# Minibinder mutations against a bacterial DUF306 domain-containing protein

Target, a bacterial DUF306 domain-containing protein: MRIKFILASLLLISFAASGTPPPLAGVVWQWHGSKYGNDTQAKPDDPTHYSLQLKKDGSVAARLDCNRGSGKWEESDGHKLKVEILTSTRAMCAPSSLDGKFTKDLAAVQSYLFKGGELYLQLKYDSGVMRFAKP

Starting binder, 82 residues: QIIYLLLKNFKGKDPIVPVDISKKQRKGGKDYVDVKYPKEYASKYVRSHIEMVVSDKYDVEDSEIIKNGKKDVTLRVYLKEQ

Folding the sequences together gives this model.
Amino acid sequence: MRIKFILASLLLISFAASGTPPPLAGVVWQWHGSKYGNDTQAKPDDPTHYSLQLKKDGSVAARLDCNRGSGKWEESDGHKLKVEILTSTRAMCAPSSLDGKFTKDLAAVQSYLFKGGELYLQLKYDSGVMRFAKP
Amino acid sequence: QIIYLLLKNFKGKDPIVPVDISKKQRKGGKDYVDVKYPKEYASKYVRSHIEMVVSDKYDVEDSEIIKNGKKDVTLRVYLKEQ
Repeated sequence: MRIKFILASLLLISFAASGTPPPLAGVVWQWHGSKYGNDTQAKPDDPTHYSLQLKKDGSVAARLDCNRGSGKWEESDGHKLKVEILTSTRAMCAPSSLDGKFTKDLAAVQSYLFKGGELYLQLKYDSGVMRFAKP
Repeated sequence: QIIYLLLKNFKGKDPIVPVDISKKQRKGGKDYVDVKYPKEYASKYVRSHIEMVVSDKYDVEDSEIIKNGKKDVTLRVYLKEQ
């Protein structure tokens, strides 16, 4: 009798794991664009050229179109997030590149949330939101 | 080849640092490139960033500092065989 109750509880726990969002750290997040408070947006033609990886050791690896950036990140109070790109290459990307906008947005990140398996980074002063998806 | 790195907020400045990456070399059965950069900007963060830049062209296996001079540091970056 009581063994059957324990088994039913374990089954309920195991189905919940399939819907768990990915952890913030480790994933190579691809940028699918930013929407700003003034009803403008930035949308990359190729999200694989704009990526953010927050590593478990507190370091950052980023693709900035034709450039590479590295730095550090911190999480606090559950959902507060700070991202700093401290070192980057200085190649000249194509004139249509969004490397400047992507880099500027990353510097303004204040917090994060997950929605539908996607990562949303909220920008300071409610100025915009960056949307990221898995590869 | 010479590449340039931007370092943000390095002692209150944003310096542009030249980094010299050698051609691929082979010695003692190991492939590597040597990377020379100014000592005043040496750090674990610059080292890690250099390894990431090298990894765009080669499969990086490991690295070590082989020279730590007055003006320059040389980082040897070992490559997996092609």

The site comprises the target's strand residues A61, R63, R68 to S70 and I85 to T89, plus loop residue R90. Binder strand 1 pairs with the target through backbone hydrogen bonds from Y4, L6 and K8 to target R90, S88 and L86, respectively. On binder helix 1, H49, M52 and D56 gather around target R68.

All structures and outcomes here are model predictions, untested by experiment.

## Variant 1

Y to Q at position 4, L to S at position 5 and M to D at position 52 on the binder: predicted binding is sharply down against the starting design. Originally, binder Y4 pairs with target R90, while L5 and M52 rest on target T89 and R68. The variant has no reliable placement. Lost nonpolar packing may matter, but no single mutation can be blamed.

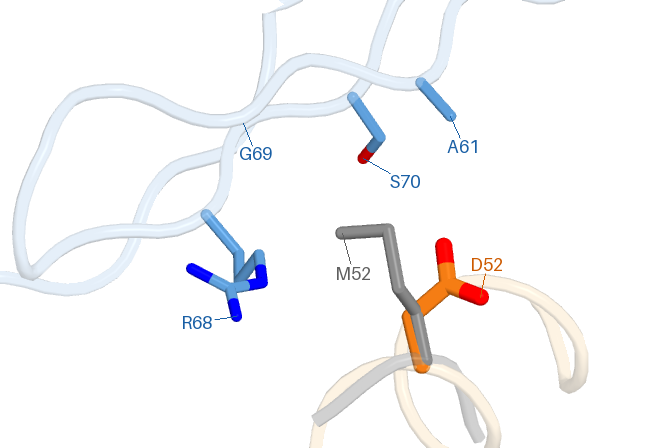
M to D at position 52, overlaid on the earlier pose, with the old side chain gray, the new one orange and target A61, R68, G69 and S70 blue. Each close-up shows one of several predicted models, with close polar atoms joined by dashes; the text counts only contacts that most of the models share.

## Variant 2

Following Y to A at position 45, the target is predicted to be bound far better than by the running best. Neither side chain at this helix 1 position touches the target consistently, so contacts do not explain the gain. Removing the bulky ring may let the helix settle more comfortably. A45 is carried forward.

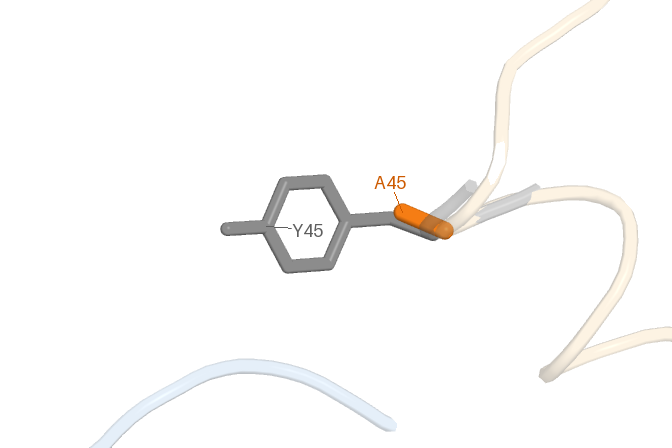
Y to A at position 45, with no target residue near enough to draw.

## Variant 3

When L to E at position 6 is modeled, the complex is stabilized. This strand residue keeps its backbone bond to target S88 and gives up its packing against target R90. An acid may suit the arginine-rich surroundings, although no salt bridge appears in this model. E6 joins the running best.

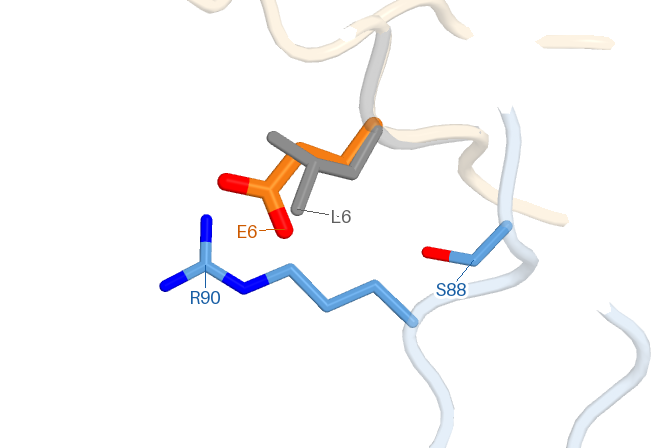
L to E at position 6, with target S88 and R90.

## Variant 4

The L to E substitution at position 7 greatly reduces predicted affinity. Binder L7 lies against target T87, whereas the glutamate variant cannot be placed with confidence. Threonine's methyl group probably favors a nonpolar neighbor over a charge. L7 stays.

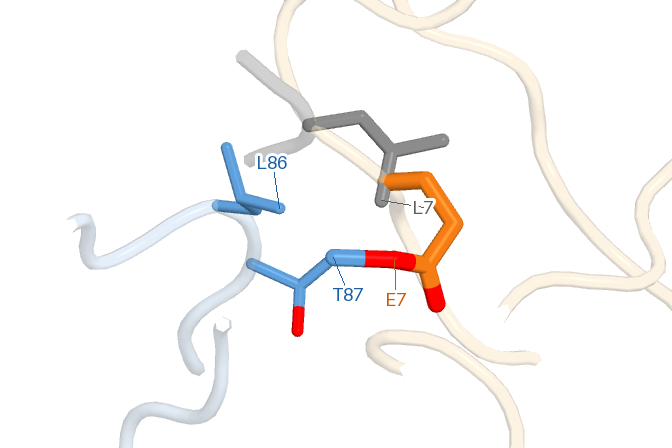
L to E at position 7, with target L86 and T87.

## Variant 5

The binder with K to Y at position 8 is expected to bind far less avidly than the running best. Tyrosine retains the backbone bond and packing with target L86, reaches target I85 and T87, and hydrogen-bonds to target S88. Binder H49 also gains a bond to the target R68 backbone. These added contacts leave the loss unexplained.

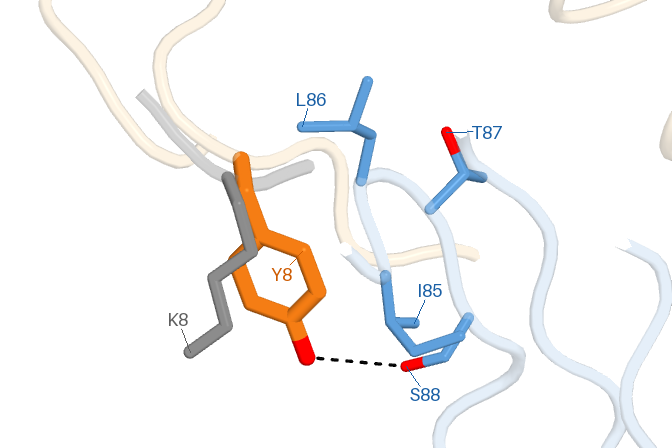
K to Y at position 8, with target I85 through S88.

## Variant 6

H to Q at position 49 on the binder: computed binding is steeply down against the running best. Histidine covers target R68 to S70, T87 and S88, and hydrogen-bonds to S70. Glutamine bonds to the backbones of target R68, S70 and S88 but stops packing against R68.

Elsewhere, binder K44 gains a salt bridge to target D57, and binder A45 meets target S70 and L86. However, binder Y4 loses its bond to target R90, and binder D56 its packing against target R68. This suggests a shift that frays the strand pairing.

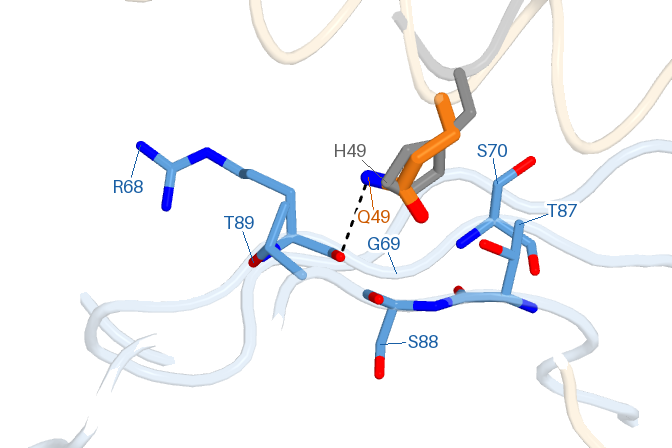
H to Q at position 49, with target R68 to S70 and T87 to T89.

## Variant 7

Following K to D at position 8, predicted binding is much worse than for the running best. Lysine pairs with and leans on target L86; with aspartate, no dependable pose emerges. Aspartate's short side chain, opposite charge and poor fit to strands could each contribute.

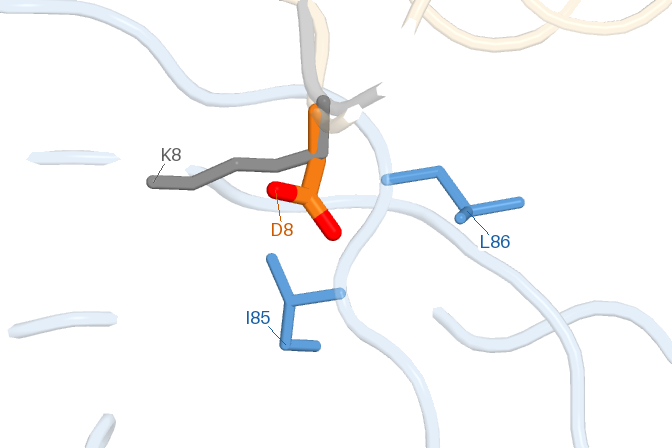
K to D at position 8, with target I85 and L86.

## Variant 8

When L to R at position 7, K to D at position 8 and D to E at position 56 are modeled, the complex is strongly destabilized. The original residues contact target T87, L86 and R68, respectively, but the variant's placement is uncertain. D8 is already damaging alone, so the other mutations cannot be judged.

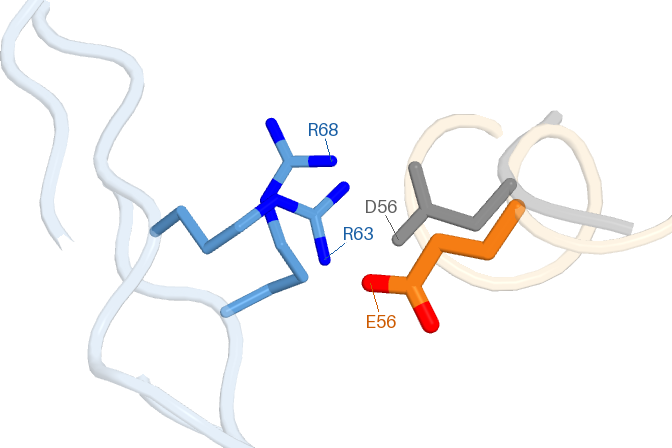
D to E at position 56, overlaid on the earlier pose, with target R63 and R68.

## Variant 9

The Y to R substitution at position 4 reduces predicted affinity. Arginine keeps the backbone pairing with target R90 and adds packing and further hydrogen bonding there. Bringing like charges together may cost more than those contacts return. Y4 stays.

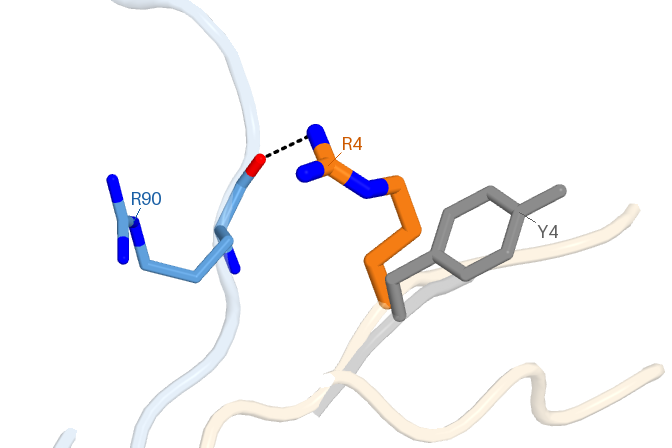
Y to R at position 4, with target R90.

## Variant 10

With L to Q at position 5, E to R at position 6 and D to L at position 56, the binder is expected to bind much less avidly than the running best. Beforehand, L5 touches target T87 and T89, E6 pairs with target S88, and D56 forms a salt bridge with target R68. No convincing pose remains. Added net positive charge near the target's arginines is one possible cause.

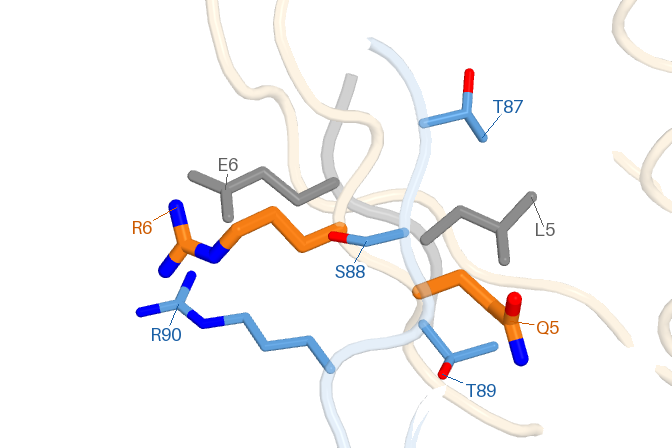
L to Q at position 5 and E to R at position 6, overlaid on the earlier pose, with target T87 through R90.

## Variant 11

E to L at position 6, I to D at position 16 and H to Q at position 49: predicted binding is far down against the running best. Binder I16, on strand 2, normally rests against target R90, and both E6 and H49 contact target S88. The variant finds no trustworthy pose. L6 and Q49 each fare worse in single comparisons, leaving the effect of D16 unknown.

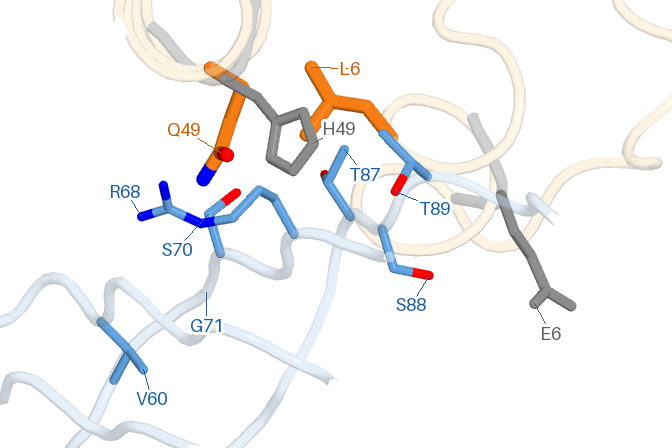
H to Q at position 49 and E to L at position 6, overlaid on the earlier pose, with target residues including R68, S70 and S88.

## Variant 12

Following Y to V at position 4, L to V at position 5 and M to V at position 52, the target is predicted to be bound far worse than by the running best. V4 keeps its backbone bond and adds packing with target R90. V5 only grazes target T87 to T89, and V52 gives up target A61 and R68 for a faint touch on S70. Valine may be too short at positions 5 and 52, though neither is tested alone.

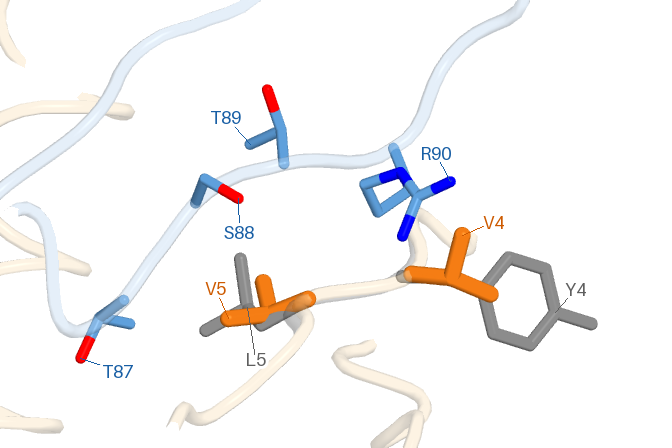
Y to V at position 4 and L to V at position 5, with target T87 through R90.

## Variant 13

When E to D at position 6 is modeled, the complex is greatly destabilized. Aspartate retains the bond to target S88 and gains packing and a salt bridge with target R90, against which binder Y4 now also rests. The contacts do not account for the decline; aspartate's weaker preference for strands than glutamate or leucine might.

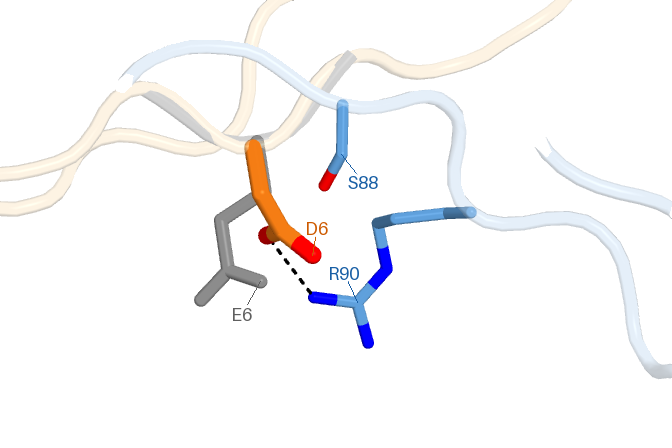
E to D at position 6, with target S88 and R90.

## Variant 14

Together, D to T at position 20, H to F at position 49 and Y to T at position 78 enhance predicted affinity. Phenylalanine forfeits histidine's hydrogen bond to target S70 but keeps its packing partners and adds target T89. Positions 20 and 78, on strands 2 and 6, make no lasting target contact before or after. A nonpolar ring may lie well over target G69 and its neighbors, but its contribution is not isolated. All three mutations are carried forward.

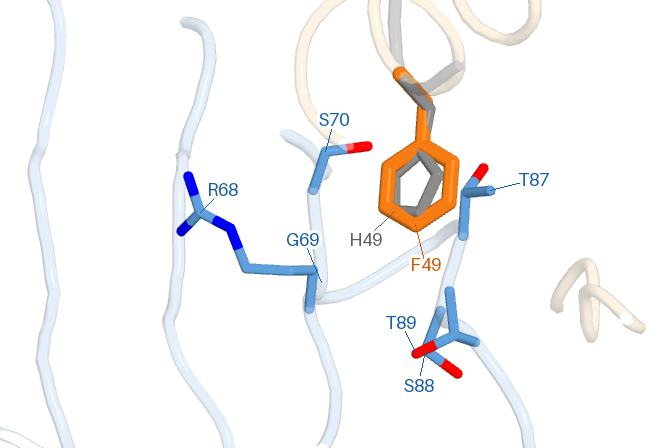
H to F at position 49, with target R68 to S70 and T87 to T89.

## Variant 15

With E to D at position 6, K to R at position 8 and M to E at position 52, the binder is expected to bind far less avidly than the running best. D6 preserves the salt bridge that E6 now makes with target R90, and R8 keeps lysine's contacts with target L86. E52 trades packing against target A61 for salt bridges to target K55 and R68. Binder Y4 gains packing with target R90, while binder D56 loses it with target R68. D6, harmful alone earlier, could account for the drop.

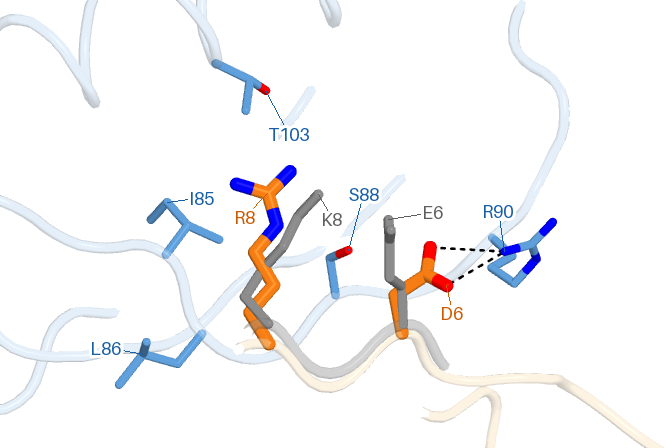
E to D at position 6 and K to R at position 8, with target residues including L86, S88 and R90.

## Variant 16

Y to K at position 4 on the binder: modeled binding is sharply down against the running best. The backbone bond to target R90 disappears, as does the salt bridge from binder D56 to target R63. As with arginine here, repulsion from target R90 is a plausible cause.

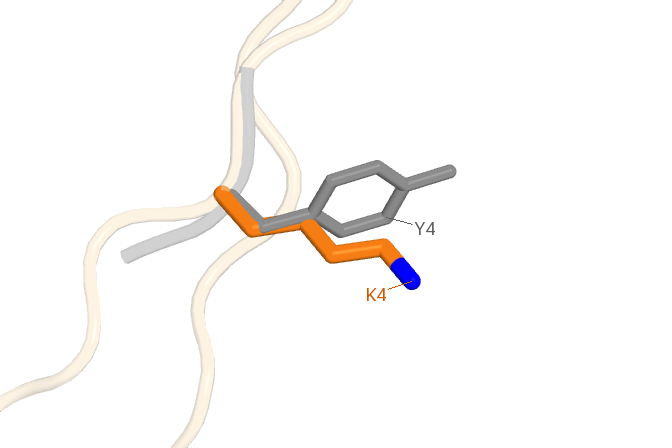
Y to K at position 4, with the old binder overlaid on the new pose and no target residue near enough to draw.

## Variant 17

Combining E to D at position 6, F to W at position 49 and D to E at position 56 greatly reduces predicted affinity. In the running best, E6 engages target R90, F49 spans the patch around target G69, and D56 bridges target R63 and R68. The variant has no well-defined pose. Tryptophan may be too large, but the presence of D6 prevents a separate verdict.

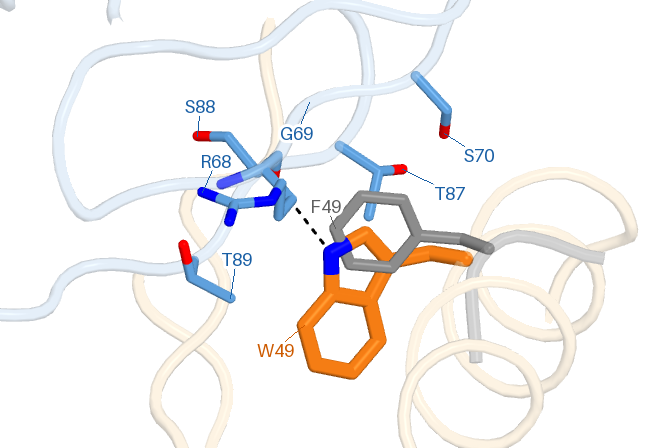
F to W at position 49, with target R68 to S70 and T87 to T89.

## What the predictions favor

The overall best is variant 14, predicted to bind far better than the start. It carries the new residues E6, T20, A45, F49 and T78.

Final binder: QIIYLELKNFKGKDPIVPVTISKKQRKGGKDYVDVKYPKEYASKAVRSFIEMVVSDKYDVEDSEIIKNGKKDVTLRVTLKEQ

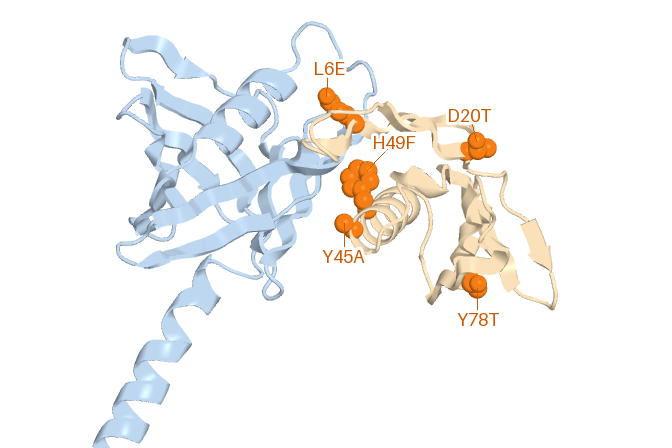
The final complex, with the target pale blue, the binder pale orange and side chains that differ from the start as orange spheres.

The predictions favor a binder strand whose positions 4, 6 and 8 pair with the backbones of target R90, S88 and L86. Among the residues tried, they prefer tyrosine at 4, glutamate at 6, leucine at 7 and lysine at 8. Binder L5 and I16 add nonpolar packing against target T89 and R90, though neither is varied alone.

On the binder helix, alanine is strongly favored over tyrosine at 45. With less direct evidence, the models favor a medium-sized ring at 49, a long nonpolar side chain at 52 and aspartate at 56, facing target R63 and R68.

They disfavor positive charge at 4, aspartate at 6 or 8, glutamate at 7, tyrosine at 8 and glutamine at 49. Extra hydrogen bonds or salt bridges alone are no assurance of better predicted binding.